# Fitting a nanobody to the chaperone SycD

The surface this nanobody covers on SycD, a type III secretion chaperone from Gammaproteobacteria, is built mostly of helices. It mixes hydrophobic side chains with polar and acidic ones and includes a short loop.

SycD sequence: MNDQNIDQLSGEEMEDMLMEFFGKGGTFKDLKNMSEDAMEAIYSVAYNLYQGGKYEEAQKVFQFLCFYDHFNRKYFLGLGACQQMQKQFESAIEIFTFALVLDEHDPRPMIYIGDCHLAMGDKTKARQSYESAIEWASESSEYDDEKQRAAEMLNNLTDSEESE

Starting nanobody: EVQLVESGGGLVQPGGSLRLSCAASGRTFSFYAMGWYRQAPGKGRELVAGITSSGRITGYADSVKGRFTISRDNAKNTLYLQMNSLRPEDTAVYYCAFLELNYGGNKPTLTIYWGQGTLVTVSS

The predicted pose of the binder on its target:
């Protein structure tokens, strides 16, 4: 039995701590001066909740993170992903559009907007979104994986439309 | 046509508070995410705070978190920015904005509609 370092709490232990904090009516004032390490630990909790299918809970944690770090796009992407998985596609698109304002050269928000339109059955907007995502990332190798995913989605849309 | 009119700016001492308001017309206000931007003398315009159309989800610039609160009243078509613990570096013209992702052309475009701004000066 070795509990010598609070920084080594499991994702479940961190989740319980955060849910207890919010359940007690924790406020923004109480969380001032959060360290970068603490923010990353909270992000890991949100990510694990999302991966476990607990989208409503994950959304609350991502919303909190967005409150603290406006330059960290992964929090907005996580928040939008939670809404997308709950089939709240219009709300997810709003969040991803917010992420576009923060950095127009990151293709991820536009790709996820395309995913939302596709899920809503709007293949035209989905196609336009994926094409724009590829164009936005075209001059940077940083987003090669994202460009590849967008190209695959675009090809799937073309193949599907030809089959119909 | 879209019209955004900011008010509530003024001169305030460090540590003070102000509440900005933005009246919106020309669109169905409740359909749009909104934001506050600011532009300090000699600098570019920066996003300060944003809020979803429902008001449920907000985001803040790191420089203002914990001090500023964005809110909206969709019945009054009004956006708010409560600014507390003001600092001299918060001195800027503050702009109300709303964001629209348009699919009218051959690719989506992000359009930001601006008000004329309201000046906030934080000085002793």
């Amino acid at each position: 039995m070795n509990d010598q370092n609070i920084d080594q709490l499991s994702g479940e232990e961190m989740e319980d701590m955060l849910m207890e904090f919010f359940g007690k009516g924790g406020t923004f004032k109480d969380l001032k001066n959060m360290s970068e390490d603490a923010m990353e630990a909270i992000y890991s909790v949100a990510y694990n909740l999302y991966q476990g299918g607990k989208y409503e809970e994950a959304q609350k944690v991502f919303q909190f993170l967005c409150f603290y770090d406006h330059f960290n796009r992964k929090y907005f992407l996580g928040l939008g992903a939670c809404q997308q998985m709950q089939k709240q596609f219009e709300s997810a698109i709003e969040i991803f559009t917010f992420a576009l304002v923060l950095d127009e050269h990151d293709p991820r928000p536009m790709i996820y907007i395309g995913d939302c339109h596709l899920a809503m059955g709007d293949k035209t907007k989905a196609r336009q979104s994926y094409e724009s995502a590829i164009e936005w990332a075209s001059e940077s190798s940083e987003y090669d994986d994202e460009k590849q995913r967008a190209a695959e989605m675009l090809n799937n849309l073309t193949d599907s439309e030809e089959s119909e | 046509e879209v019209q955004l009119v900011e008010s509530g700016g003024g001169l305030v001492q460090p540590g003070g508070s102000l509440r900005l308001s933005c009246a919106a017309s020309g669109r169905t206000f409740s359909f749009y995410a909104m934001g506050w931007y600011r532009q300090a003398p000699g600098k570019g315009r920066e996003l300060v705070a944003g809020i979803t159309s429902s008001g449920r989800i907000t985001g803040y610039a790191d420089s203002v978190k914990g001090r500023f609160t964005i809110s909206r009243d969709n019945a009054k078509n009004t956006l708010y920015l409560q600014m507390n613990s003001l600092r001299p570096e918060d001195t800027a013209v503050y702009y109300c904005a709303f964001l629209e992702l348009n699919y009218g052309g051959n690719k989506p475009t992000l359009t930001i509609y601006w008000g004329q701004g309201t000046l906030v000066t934080v000085s002793s």

All structures here are computed, and each reported effect rests on a model's assessment of the interface, with nothing measured. Numbering runs sequentially along each chain and follows no antibody scheme. Each step makes replacements in the best design so far and is compared with it.

## Y103N+P108R

In the binder's CDR3, Y103 hydrogen bonds to the target's H117 and S129 and lies against H117, K125 and Q128. P108 rests on the target's M110, Q128 and S132. Replacing both is expected to hurt.

The variant has no reliable pose, so its contacts are unknown. Losing the aromatic ring or crowding in a long arginine could each be responsible.

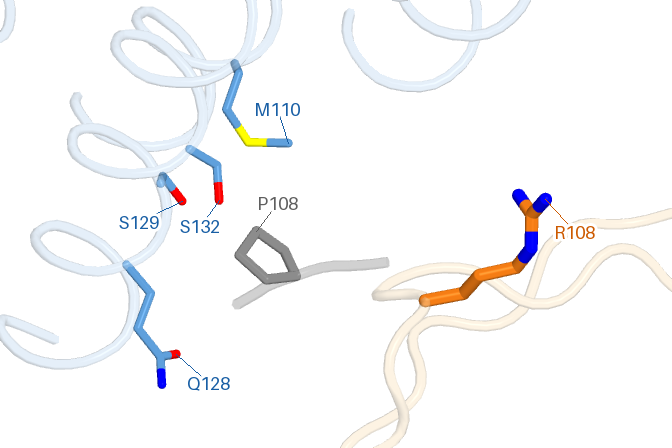
P108R laid onto the earlier pose near the target's M110, Q128 and S132, with the old side chain gray, the new one orange and target residues blue. These views use one predicted model apiece and draw its polar contacts as dashes; the text goes by what most predictions agree on, which may be fewer bonds.

## L101Y

Also in CDR3, L101 touches the target's M110 and I113. With tyrosine here, the design comes out behind in the prediction.

The model cannot place it confidently. A rigid ring with a polar tip may fit this hydrophobic spot less well than leucine does.

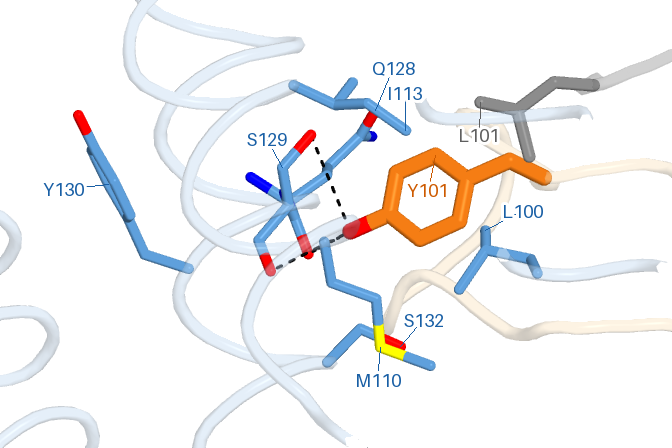
L101Y with the target's L100, M110 and I113.

## Y103R+K107T

This step replaces Y103, which sits against the target's H117 and K125, and its CDR3 neighbor K107, which forms a salt bridge with the target's E135. The modelled interaction gets much weaker.

No dependable pose emerges. Arginine might be repelled by the target's K125, and threonine cannot make the salt bridge, but the effects cannot be separated.

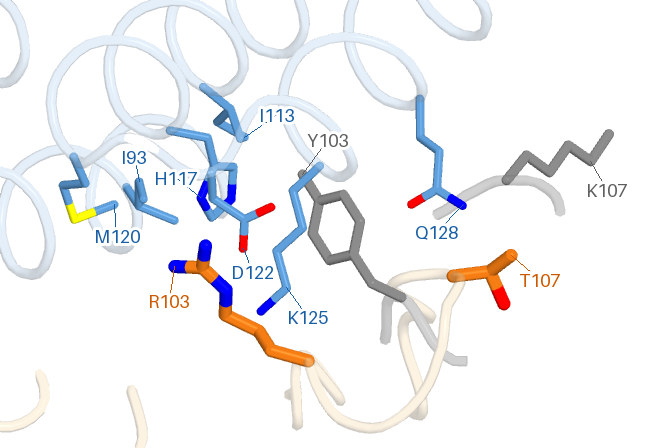
Y103R+K107T laid onto the earlier pose, with the target's H117, D122 and K125.

## T52L+N106P

T52 in CDR2 only grazes the target's E94 and I95, while N106 in CDR3 brushes the target's Q128. The modelled interface improves, and both replacements are carried forward.

L52 now reaches the target's F98, and P106 remains at the margin of Q128. Added hydrophobic packing is a plausible reason, though proline could also contribute by stiffening the loop.

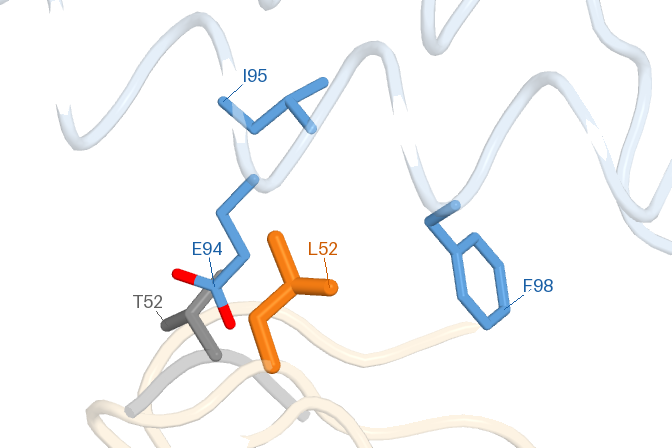
T52L with the target's E94, I95 and F98.

## L52K+S53E

The binder's L52 leans on the target's F98, and S53 beside it hydrogen bonds to the target's E94 through both backbone and side chain. With charges at both positions, the design is far less likely to bind, by the model.

Its pose is uncertain. Glutamate would probably repel E94, and lysine may be a poor partner for a phenyl ring.

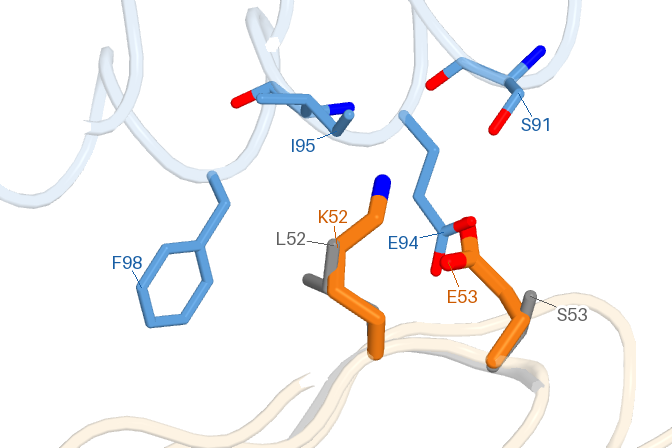
L52K+S53E laid onto the earlier pose, with the target's E94, I95 and F98.

## L101F+P108V

The binder's L101 contacts the target's I113, and P108 lies on the target's M110, Q128 and S132. This pair is expected to hurt a great deal.

There is no trustworthy pose to inspect. Phenylalanine lacks tyrosine's hydroxyl, hinting that ring bulk is the trouble at 101, but the valine may share the blame.

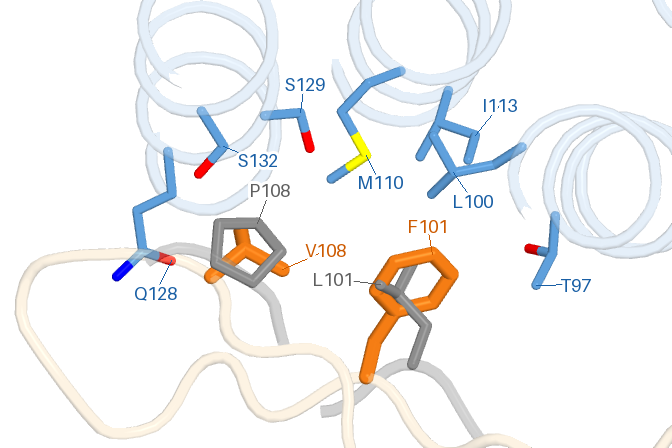
L101F+P108V with the target's M110, I113, Q128 and S132.

## L52N+Y103A

The binder's L52 covers the target's F98, while Y103 touches the target's H117 and K125 and hydrogen bonds to H117 and S129. Replacing them makes the modelled interface deteriorate sharply.

The model settles on no clear arrangement. Both replacements remove nonpolar surface, which could loosen the grip of CDR2 and CDR3 at once.

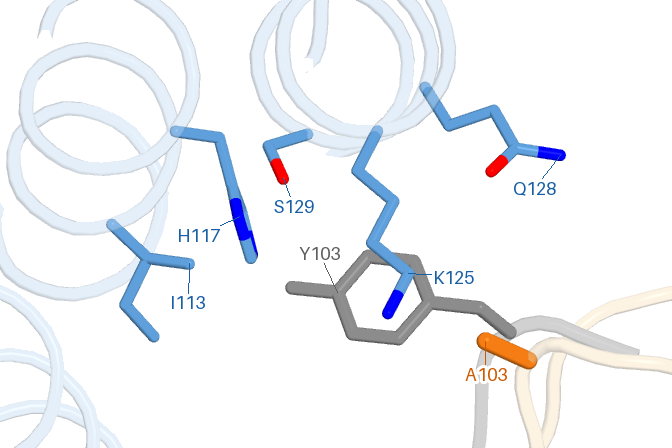
Y103A laid onto the earlier pose, with the target's H117, K125 and S129.

## L52I+L99V

These replacements concern L52, against the target's F98, and L99 in CDR3, against the target's V101. The prediction comes out about level, so both leucines stay.

I52 gives up F98 and only skims the target's E94 and I95, while V99 still reaches V101. Modest changes of hydrophobic shape seem tolerated, and the F98 contact alone may not explain the gain from T52L+N106P.

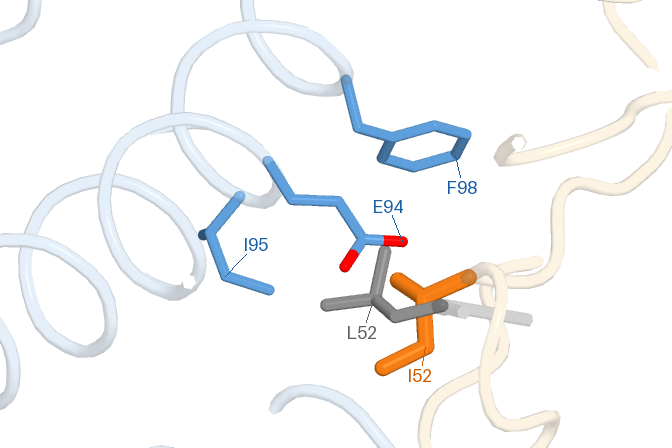
L52I with the target's E94, I95 and F98.

## P108A

The binder's P108 sits against the target's M110, Q128 and S132. With alanine in its place, the modelled interaction gets stronger, and A108 is kept.

Alanine still touches M110 and Q128, and its backbone now hydrogen bonds to S132 and to the backbone of Q128. Unlike proline, it has a backbone NH to donate, and its small size probably lets the loop draw close. Farther away, framework residues Y60 and K65 gain contacts with the target's H70.

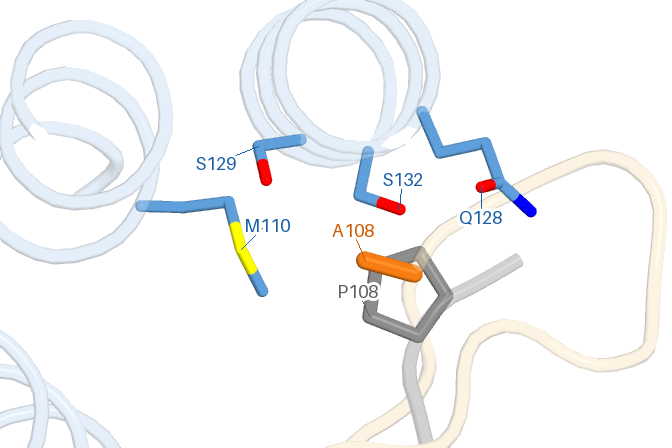
P108A with the target's M110, Q128 and S132.

## L99Y+K107L

By now the binder's L99 touches the target's F98 and V101, and K107 lies along the target's E135, forming a salt bridge. The variant comes out ahead in the prediction and becomes the best design so far.

Y99 keeps the same partners. L107 trades the salt bridge for packing across the target's E131, S132 and E135, while the binder's Y60 and L101 lose the target's H70 and M110, respectively. Exposed salt bridges often contribute little, and leucine can cover the carbon stems of glutamates. The larger ring at 99 could equally be the source of the gain.

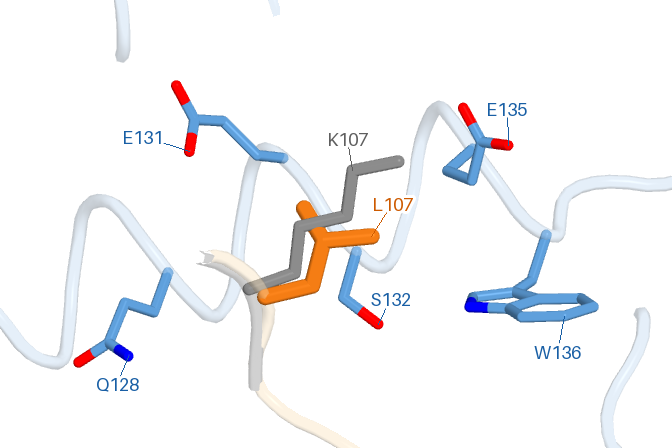
K107L with the target's E131, S132 and E135.

## Y32L+L107R

Y32 in CDR1 makes only glancing contact with the target's E94, and L107 spans the target's E131, S132 and E135. With these replacements, the design is less likely to bind, by the model.

L32 stays peripheral, while R107 keeps the packing and restores the salt bridge. Elsewhere, the binder's L52 and Y60 gain the target's E94 and H70, and L101 leaves the target's T97. These contacts do not readily explain the decline.

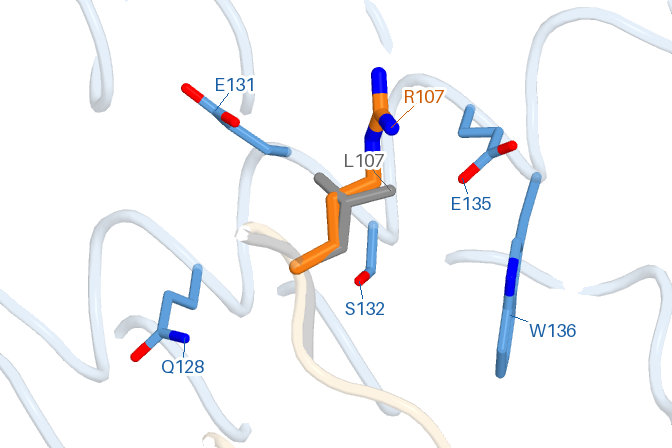
L107R with the target's E131, S132 and E135.

## G105S+L110Y

In CDR3, the backbone of G105 hydrogen bonds to the target's Q128, and L110 nestles against the target's L100 and V101. The modelled interface deteriorates with this pair.

S105 keeps the bond, and Y110 even extends its reach to the target's E104 and W136, so lost contacts are not the explanation. The loop may need glycine's flexibility, or the ring may fit awkwardly.

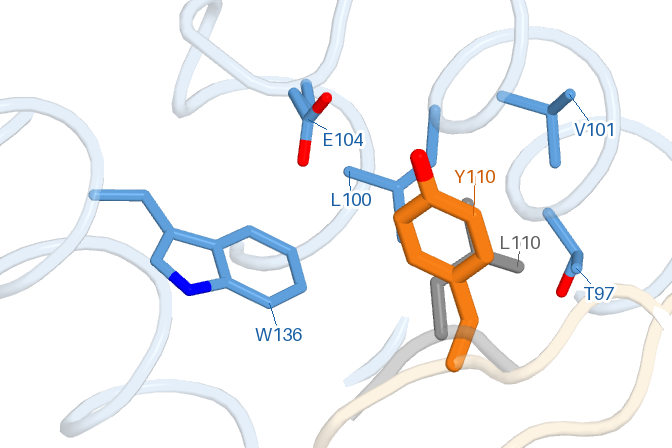
L110Y with the target's L100, V101, E104 and W136.

## L52I

The binder's L52, still against the target's F98, is now replaced on its own. The modelled interaction is essentially unchanged, and leucine stays.

I52 settles on the target's I95 instead. Either hydrophobic neighbor appears to serve.

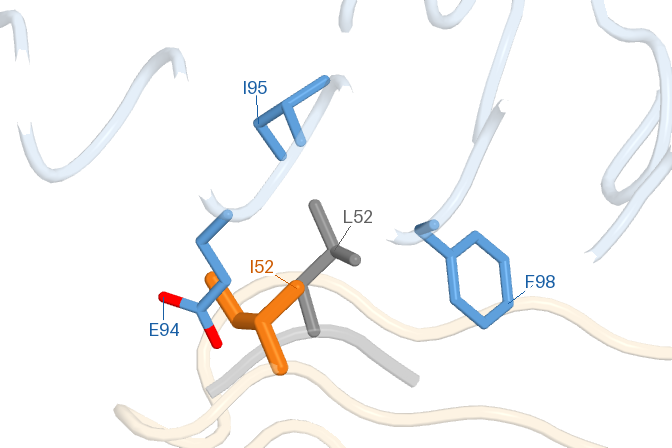
L52I beside the target's E94, I95 and F98.

## L101P+A108V

The binder's L101 touches the target's T97 and I113. A108 contacts the target's M110 and Q128, with backbone hydrogen bonds to Q128 and S132. This variant falls far behind in the prediction.

P101 keeps T97 but loses I113, V108 loses the bond to Q128's backbone, and the binder's L107 slips off S132. Proline may distort the loop, and branched valine may hold it away from the helix.

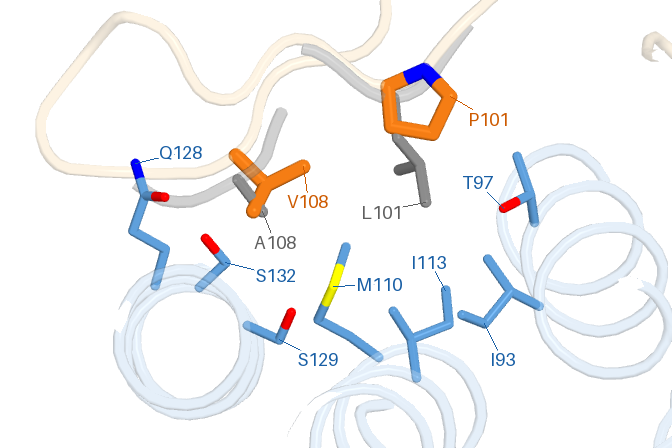
L101P+A108V with the target's T97, M110, I113, Q128 and S132.

## Y99Q+Y103G

The binder's Y99 covers the target's F98 and V101. Y103 lies against the target's H117, K125 and Q128, hydrogen bonding to H117 and, through its backbone, to Q128. Without these tyrosines, the modelled interaction gets much weaker.

Q99 reaches only V101, and G103 retains just the backbone bond. The binder's L101 and L107 also lose the target's T97 and S132, though Y60 gains the target's H70. Removing both rings probably costs too much packing.

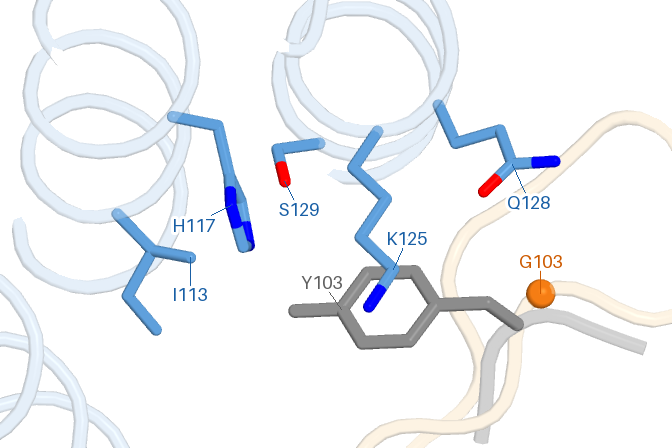
Y103G with the target's H117, K125 and Q128.

## The final design

The best design overall carries T52L+L99Y+N106P+K107L+P108A. It comes out far ahead of the start in the prediction, and its modelled interface is moderately confident.

Final sequence: EVQLVESGGGLVQPGGSLRLSCAASGRTFSFYAMGWYRQAPGKGRELVAGILSSGRITGYADSVKGRFTISRDNAKNTLYLQMNSLRPEDTAVYYCAFYELNYGGPLATLTIYWGQGTLVTVSS

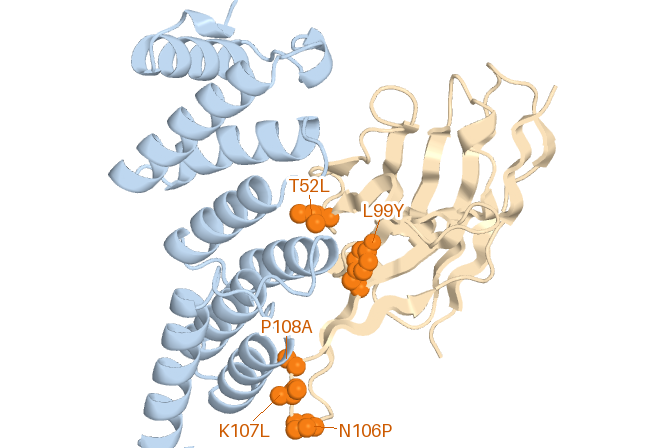
The final complex, with the target pale blue, the binder pale orange and side chains that differ from the start as orange spheres.

## What SycD wants from a binder

The predictions favor hydrophobic cover for the target's I95, F98, L100, V101 and I113. On the binder, that means leucine or isoleucine at 52, tyrosine or an aliphatic residue at 99, and leucine at 101 and 110.

Along the helix bearing the target's Q128 and S132, they favor a small residue with a free backbone NH at binder position 108. Alanine there is the only gain traced to a single replacement. Leucine suits 107, where a salt bridge appears dispensable. The binder's Y103 looks worth keeping against the target's H117 and K125: every variant lacking it falls behind, although each carries another replacement too.

Polar contacts complete the modelled interface, with the binder's S53 bonding to the target's E94, G105 to Q128, and framework residues D62 and K65 to H70.

The predictions argue against rings at binder position 101 and, less certainly because they come only in pairs, against polar or charged residues at 52, an acid at 53, and valine or arginine at 108.